# Mutating a nanobody against a DUF6883 domain

How can a binder cover greasy side chains while also satisfying nearby charges and the backbone of a strand? That is the problem posed by this site, where helices meet strands in a DUF6883 domain-containing protein from Dolichospermum.

Target sequence: YISVMTIPSNLVIQDAKITKYLLVYQPKSDKSGYLALAGYNLYNWEILKSDIIKAVEGSEIADVTPTGYGTQFTVKNQWHGPNGRLLRVITIWQQGQ

Starting nanobody: QVQLVESGGGLVQAGGSLRLSCAASGSIDYNGRVGWYRQAPGKERELVAAISIAGRTDYADSVKGRFTISRDNAKNTVYLQMNSLKPEDTAVYYCNFRVESLFPNSSGDVDYWGKGTPVTVSS

Co-folded model of the target and the binder:
Amino acid sequence: YISVMTIPSNLVIQDAKITKYLLVYQPKSDKSGYLALAGYNLYNWEILKSDIIKAVEGSEIADVTPTGYGTQFTVKNQWHGPNGRLLRVITIWQQGQ
Amino acid sequence: QVQLVESGGGLVQAGGSLRLSCAASGSIDYNGRVGWYRQAPGKERELVAAISIAGRTDYADSVKGRFTISRDNAKNTVYLQMNSLKPEDTAVYYCNFRVESLFPNSSGDVDYWGKGTPVTVSS
């Protein structure tokens, strides 16, 4: 018997997470290079937002980690970006108390 | 869960070459990096070389110009070409795969480690 938890369908991502972090070069833990390989950039950032939400909503939760302020859920997804490249993506979501 | 298996280690004379391979049981095509660390007896494990999914490389100063890291994502394999080997390169070499979440920051990163492959460079 295995119980499977899924992510709810009303996820919110702040626009600044995408436009100021994910698609902007960072000296450490840069995400923008990987996303650019799949055709995402600041000009099509809204497509990235939509693709992340679409991929994650209803997904199986891969890992659950307790925190001081609630629980973190790890989700693993894959999809094809605007240029057709397959992306393998891990996201972590916070559910508060 | 990804398993990493190193191969290609062994005994070699100073000035010689070895090519290490690291085979992953699953995809390594994630945001993050793959690389090689080494540990000699009585010393701390140190970074040797790493390569990100976007192709950026990082080398320890002691191996620059002699070692080359490469990756083949389709085969889920990482290579370390080691040329002009010195006795100081004697160590156990470990493959590492660091998977980075898209968000949040580094707190969600996961490291996978191989069991290591010994390399001995005789003078």
């Amino acid at each position: 018997y295995i119980s499977v938890m899924t992510i709810p369908s009303n996820l919110v991502i702040q626009d600044a997470k995408i436009t100021k972090y994910l698609l902007v070069y960072q000296p450490k833990s840069d995400k923008s290079g990987y996303l650019a390989l799949a055709g995402y950039n600041l000009y099509n950032w809204e497509i990235l937002k939509s693709d992340i939400i679409k991929a994650v909503e209803g997904s199986e939760i891969a890992d659950v980690t307790p925190t001081g302020y609630g629980t973190q859920f790890t989700v693993k997804n894959q999809w094809h970006g605007p240029n057709g490249r397959l992306l393998r993506v891990i996201t972590i979501w916070q559910q508060g108390q | 869960q990804v398993q990493l298996v190193e191969s290609g280690g062994g005994l070699v004379q100073a000035g010689g070459s070895l090519r290490l391979s690291c085979a992953a049981s699953g995809s390594i095509d994630y945001n993050g990096r793959v690389g090689w660390y080494r540990q000699a007896p009585g010393k701390e494990r140190e970074l040797v070389a790493a390569i990100s999914i976007a192709g950026r490389t990082d080398y320890a100063d002691s191996v620059k110009g002699r070692f080359t890291i490469s990756r083949d994502n389709a085969k889920n394999t990482v290579y370390l070409q080691m040329n002009s080997l010195k006795p100081e390169d004697t160590a156990v070499y470990y493959c590492n795969f660091r998977v980075e979440s898209l968000f949040p920051n580094s707190s969600g990163d996961v490291d996978y480690w191989g069991k290591g492959t010994p390399v001995t460079v005789s003078s």

All structures and binding outcomes here are computed, with nothing measured. Numbering is sequential along each chain, without an antibody scheme. Mutations are always in the binder, and each design is built from and compared with the running best, initially the starting nanobody.

## Design 1: F to Y at position 103

What does an added hydroxyl do in CDR3?

Prediction: A large loss. Binder F103 lies against target L22, I52, T91 and W93, and its backbone hydrogen-bonds to target I92. The tyrosine version has no reliable pose, suggesting that this mostly nonpolar pocket lacks room or a partner for the hydroxyl.

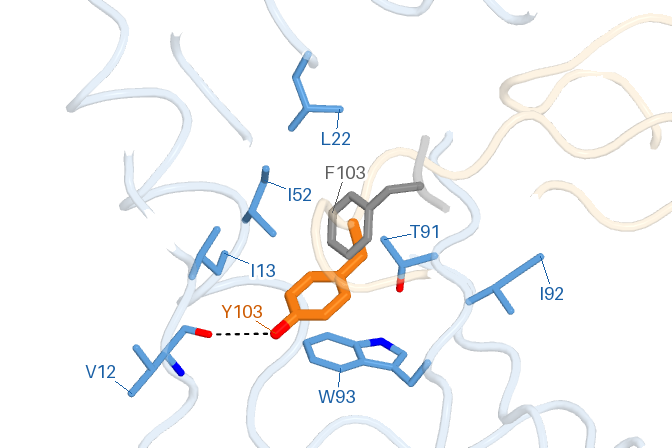
F to Y at position 103 near target L22, I52 and W93, with the old side chain gray, the new one orange and the target blue. Throughout, dashed lines are the polar contacts of just the one model drawn; a bond that most other predictions lack is treated as absent in the text.

## Design 2: F to R at position 103, P to T at 104, G to N at 108

How does a more polar CDR3 fare?

Prediction: It ranks far lower, with no dependable pose. Binder P104 rests on target I92, which binder G108 only grazes. Putting a charge in the phenylalanine's pocket is probably costly, though the mutations cannot be judged separately.

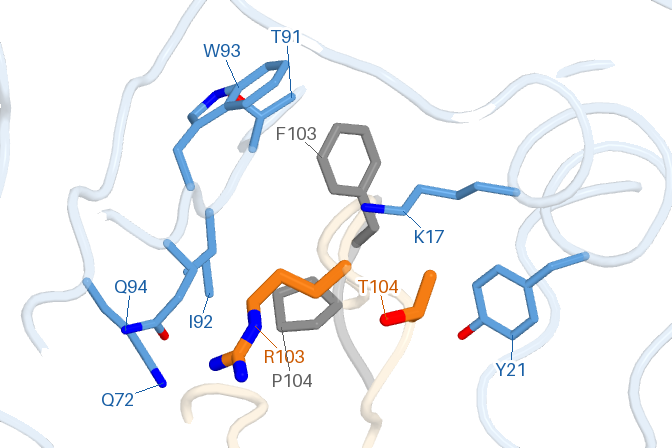
F to R at position 103 and P to T at 104, near target I92 and W93.

## Design 3: Y to E at position 30, I to A at 53, P to T at 104

What follows from changing all three CDRs?

Prediction: Much weaker binding, and an uncertain pose. Binder Y30 covers target R88 and I90, binder I53 meets target Y34, and the proline meets target I92. Each replacement offers less nonpolar surface, which may add up.

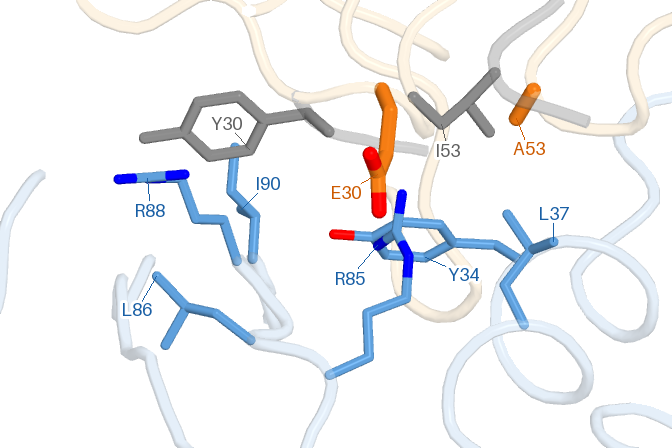
Y to E at position 30 and I to A at 53, laid onto the earlier pose near target Y34, R88 and I90.

## Design 4: I to V at position 53

Does one carbon fewer in CDR2 matter?

Prediction: The design binds more tightly and becomes the running best. Valine leans on target Y34 just as isoleucine does. The shorter branch may fit more easily, but the contacts do not explain the gain.

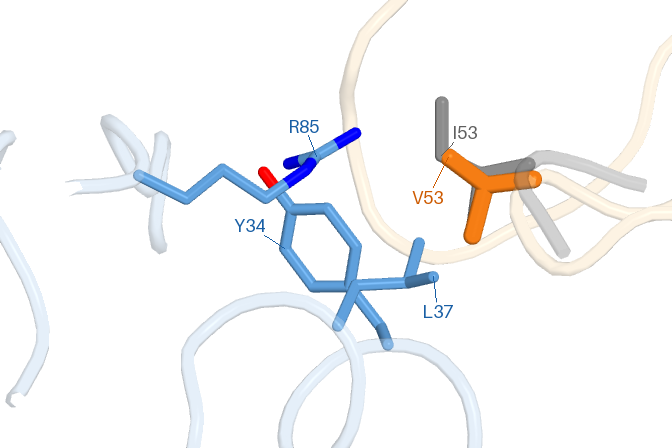
I to V at position 53 beside target Y34.

## Design 5: F to M at position 103, G to L at 108

How do two aliphatic replacements in CDR3 compare?

Prediction: They bring a large loss, with no settled pose. Flexible methionine may not reproduce the ring's fit against target L22, T91 and W93, while leucine could crowd the loop near target I92.

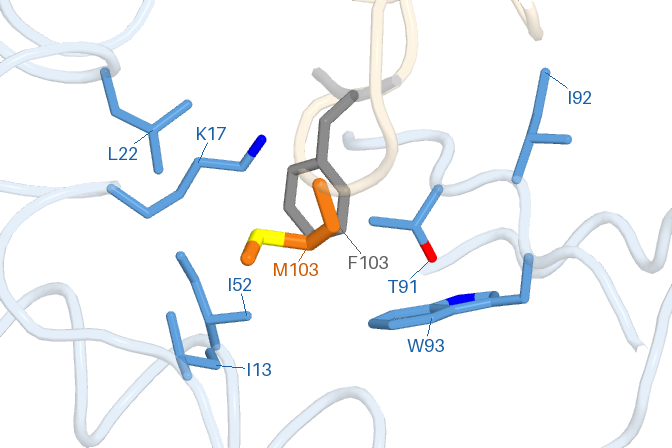
F to M at position 103 near target L22, T91 and W93.

## Design 6: E to R at position 100, L to F at 102, F to H at 103

What happens when the middle of CDR3 changes?

Prediction: The design ranks far lower and cannot be placed reliably. In the running best, binder E100 forms a salt bridge with target K31, and binder L102 nestles among target L22, L35, I52, V89 and T91. Charge reversal, added bulk or the polar histidine could each be responsible.

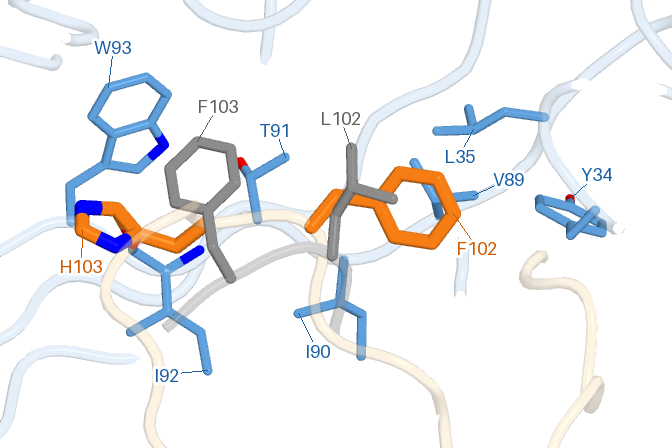
L to F at position 102 and F to H at 103, near target L35, V89 and W93.

## Design 7: Y to E at position 30, F to L at 103, P to A at 104

What comes of replacing three cyclic residues?

Prediction: Far weaker binding, without a trustworthy pose. The aromatic rings against target R88 and W93 are both gone. The proline has no lasting target contact in the running best, but alanine might loosen the loop.

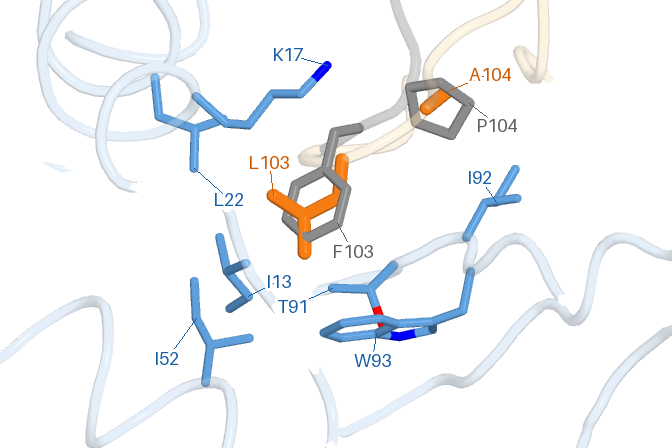
F to L at position 103 and P to A at 104, near target L22, I92 and W93.

## Design 8: L to Y at position 102, G to F at 108, D to F at 109

How does CDR3 respond to three more aromatic rings?

Prediction: With a large loss and no clear pose. Binder G108 and D109 only brush target I92 and S29, respectively, whereas the leucine is closely surrounded. Tyrosine may overfill its pocket, although that mutation is not isolated.

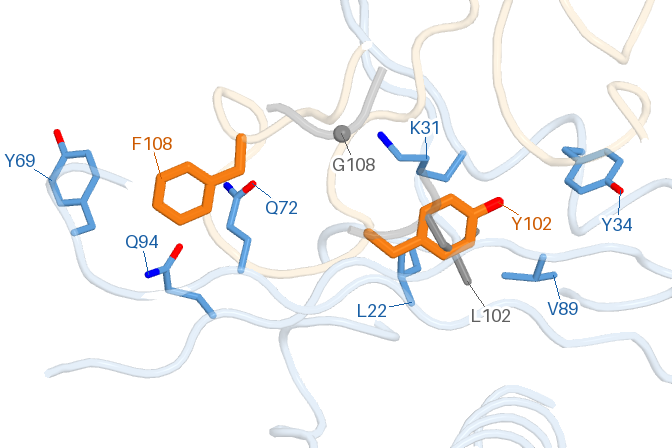
L to Y at position 102 and G to F at 108, near target L22, V89 and Q72.

## Design 9: Y to W at position 30

What does a larger ring do in CDR1?

Prediction: The design ranks far lower, and its pose is unresolved. Tyrosine lies against target R88. Tryptophan can also pair with arginine, so its size or shape may be the obstacle.

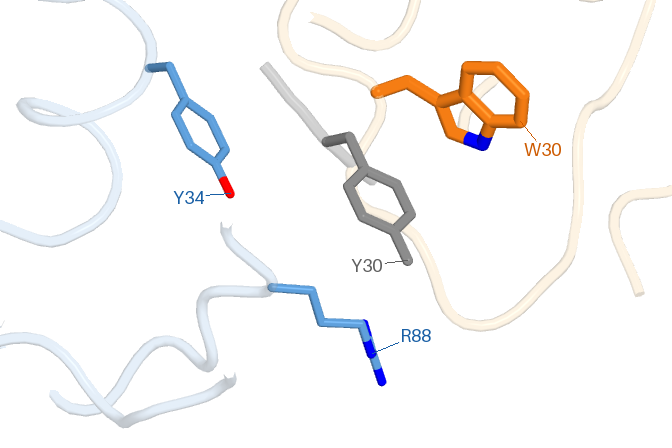
Y to W at position 30 near target Y34 and R88.

## Design 10: S to D at position 27, F to V at 103

How do an acid in CDR1 and a smaller CDR3 residue combine?

Prediction: Binding is much weaker, with no convincing pose. Binder S27 hydrogen-bonds to target R88. Aspartate could complement that charge but may alter the geometry, and valine probably underfills the pocket by target W93.

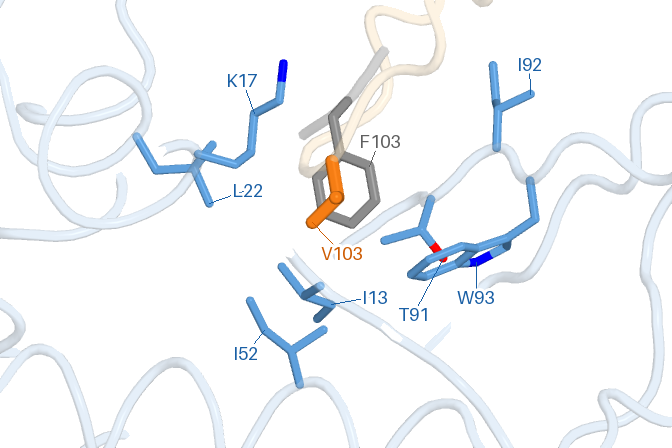
F to V at position 103 near target L22, I52 and W93.

## Design 11: A to V at position 54, N to D at 105

What do a branch in CDR2 and an acid in CDR3 contribute?

Prediction: A gain, and both carry forward in the running best. Binder V54 keeps alanine's contact with target G33 and reaches the nonpolar target L37. Binder D105 touches and hydrogen-bonds to target Y21, where asparagine has no steady partner. These additions may outweigh the contacts that binder N31 and E100 lose with target K31, but neither mutation is tested alone.

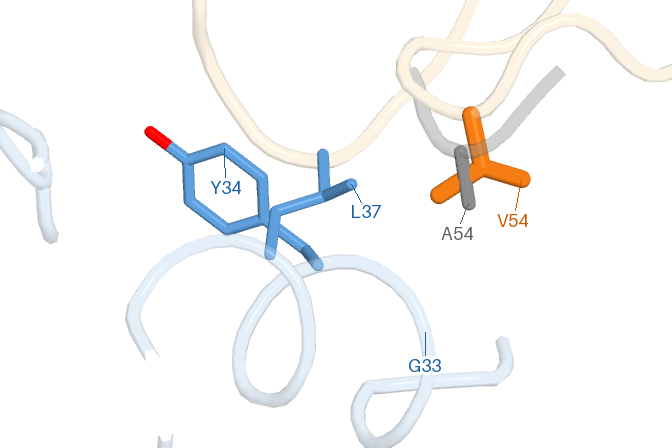
A to V at position 54 near target G33 and L37.

## Design 12: D to Y at position 29, F to L at 103, G to W at 108

What happens when rings are redistributed across CDR1 and CDR3?

Prediction: The design ranks far lower. Binder Y29 touches target K76, R88, V89 and I90, but gives up aspartate's salt bridges to target R85 and R88 and its backbone hydrogen bond to target Y34. Binder S27 and Y30 also lose target R88. Leucine occupies the phenylalanine's pocket and tryptophan covers target I90 and I92, yet the new packing apparently cannot replace the polar network.

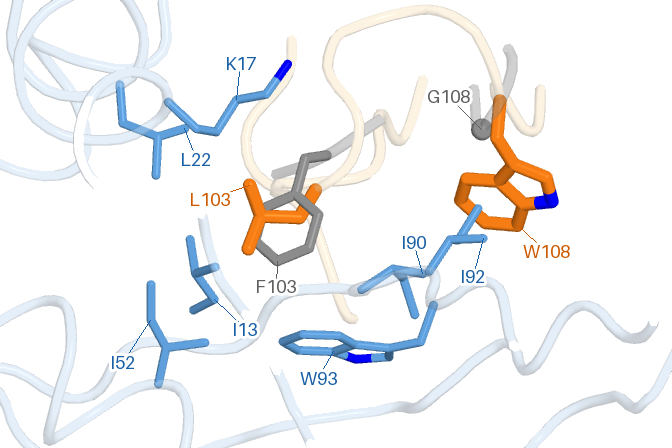
F to L at position 103 and G to W at 108, near target L22, I90 and I92.

## Design 13: S to A at position 27, D to K at 29

How does a more positive CDR1 fare?

Prediction: It suffers a large loss and has no reliable pose. Alanine lacks the hydroxyl that bonds to target R88, and lysine is likely repelled by target R85 and R88.

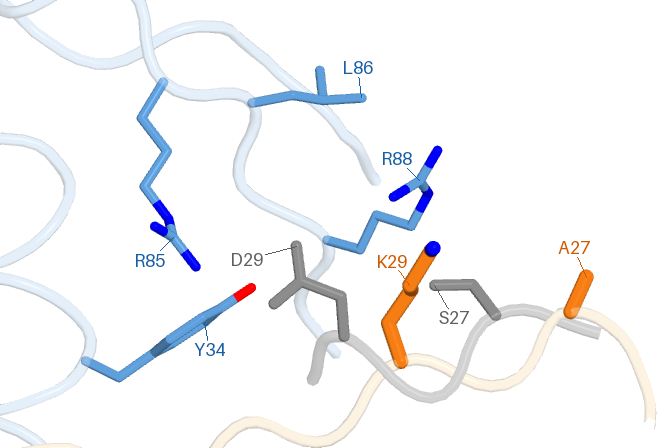
S to A at position 27 and D to K at 29, near target R85 and R88.

## Design 14: Y to W at position 30, N to S at 31, F to V at 103

What results from resizing residues in CDR1 and CDR3?

Prediction: Far weaker binding, with the pose in doubt. Binder N31 touches target Y34 and hydrogen-bonds to the backbone of target D30, which serine may not reach. The tryptophan alone gives a large loss in design 9, so the other mutations' effects stay unclear.

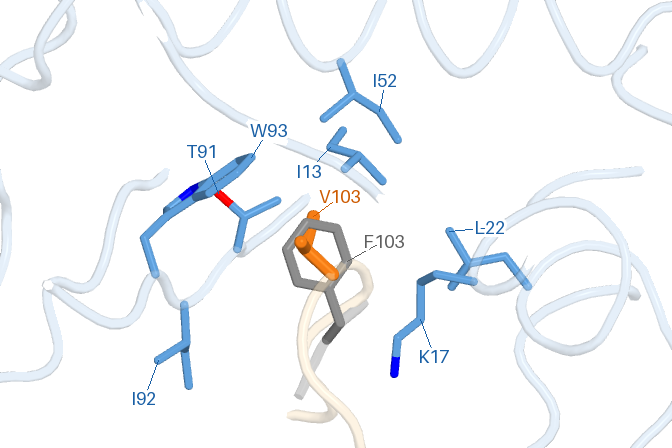
F to V at position 103 near target L22, T91 and W93.

## Design 15: S to A at position 27, S to A at 101

What changes without these two hydroxyls?

Prediction: The design binds more weakly. Binder A101 keeps the backbone hydrogen bond to target K31 and touches target I92 as well as I90. However, binder A27 cannot hydrogen-bond to target R88, and binder D29 loses its salt bridge to target R85, so the cost plausibly lies in CDR1.

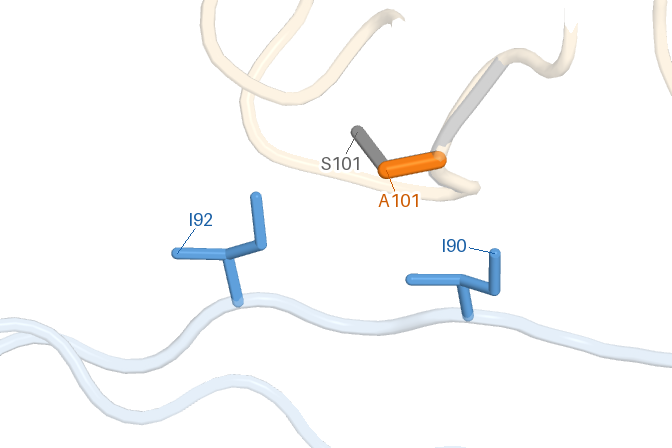
S to A at position 101 beside target I90 and I92.

## Design 16: S to E at position 27

What does a long acidic side chain do in CDR1?

Prediction: It causes a large loss. Glutamate replaces serine's hydrogen bond to target R88 with a salt bridge, and binder E100 regains target K31, but binder D29 loses its bridge to target R85. The network may be distorted, though these contacts hardly account for so steep a drop.

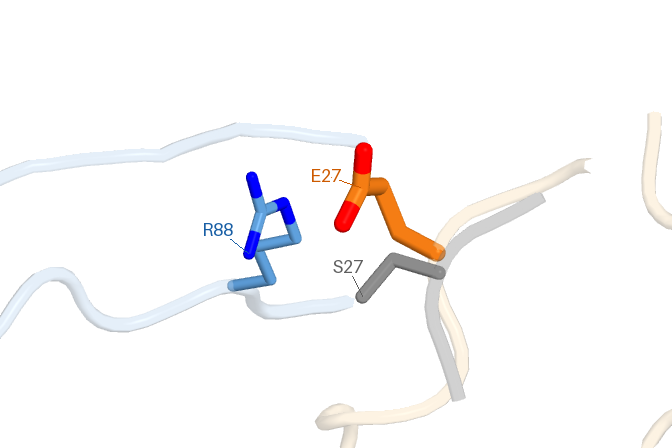
S to E at position 27 beside target R88.

## Design 17: G to F at position 108

What if this CDR3 glycine alone gains a ring?

Prediction: The design ranks lower. Phenylalanine lies against target Q72 and I92, while glycine scarcely meets the target. Extra contact does not explain a loss, so the loop may need glycine's flexibility or small size.

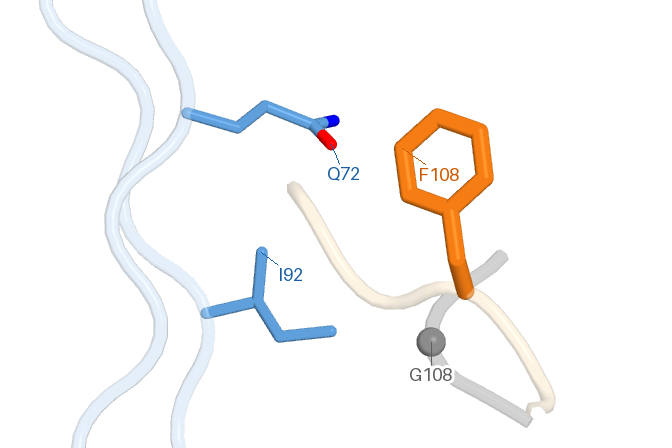
G to F at position 108 near target Q72 and I92.

## Design 18: V to Q at position 99, S to T at 101, S to D at 106

How do three polar replacements in CDR3 compare?

Prediction: The design binds more tightly and becomes the running best. Binder Q99 rests on target I90, which valine only skims. Binder T101 keeps the backbone hydrogen bond to target K31 and adds target I92 to its contact with I90, perhaps through the extra methyl. Position 106 has no steady contact before or after, and binder E100 recovers its salt bridge to target K31. Credit belongs to the set.

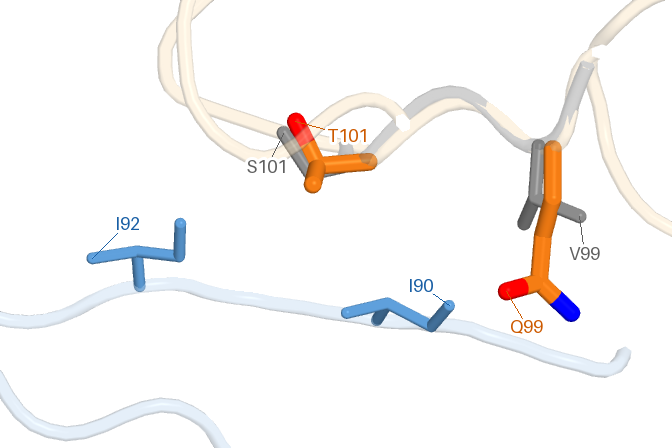
V to Q at position 99 and S to T at 101, near target I90 and I92.

## What this target wants

Design 18 is the overall best, ranking far above the start with a confidently modelled interface. It carries I to V at position 53, A to V at 54, V to Q at 99, S to T at 101, N to D at 105 and S to D at 106.

Final nanobody: QVQLVESGGGLVQAGGSLRLSCAASGSIDYNGRVGWYRQAPGKERELVAAISVVGRTDYADSVKGRFTISRDNAKNTVYLQMNSLKPEDTAVYYCNFRQETLFPDDSGDVDYWGKGTPVTVSS

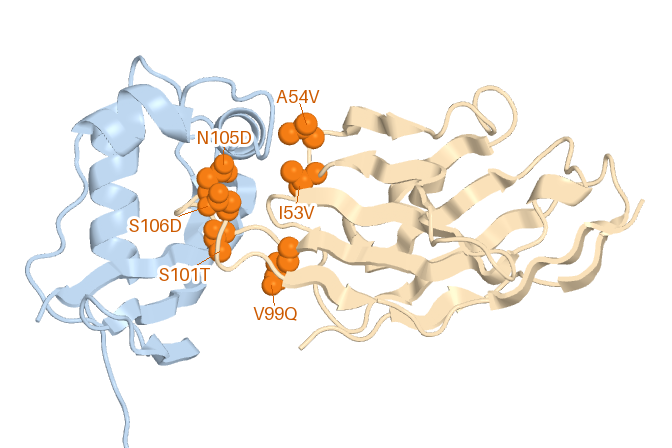
The final complex, with the target pale blue, the binder pale orange and side chains that differ from the start as orange spheres.

The predictions favor a nonpolar CDR3 core, with binder L102 and F103 among target L22, L35, I52 and W93, and their backbones bonded to target I90 and I92. Around it, binder Q99, T101 and P104 cover those two isoleucines, binder E100 pairs with target K31, and binder D105 bonds to target Y21.

In CDR1, they favor a small hydroxyl at position 27, an acid at 29 and tyrosine at 30 facing the target's R85 and R88 patch, with binder N31 bonded to the target backbone. In CDR2, compact valines at 53 and 54 suit target Y34 and L37.

They disfavor a hydroxyl on the ring at binder position 103, tryptophan at 30, glutamate at 27 and bulk at 108. Every design that replaces binder F103, L102 or D29 ranks far lower, though mostly alongside other mutations. Added contacts alone do not ensure a predicted gain.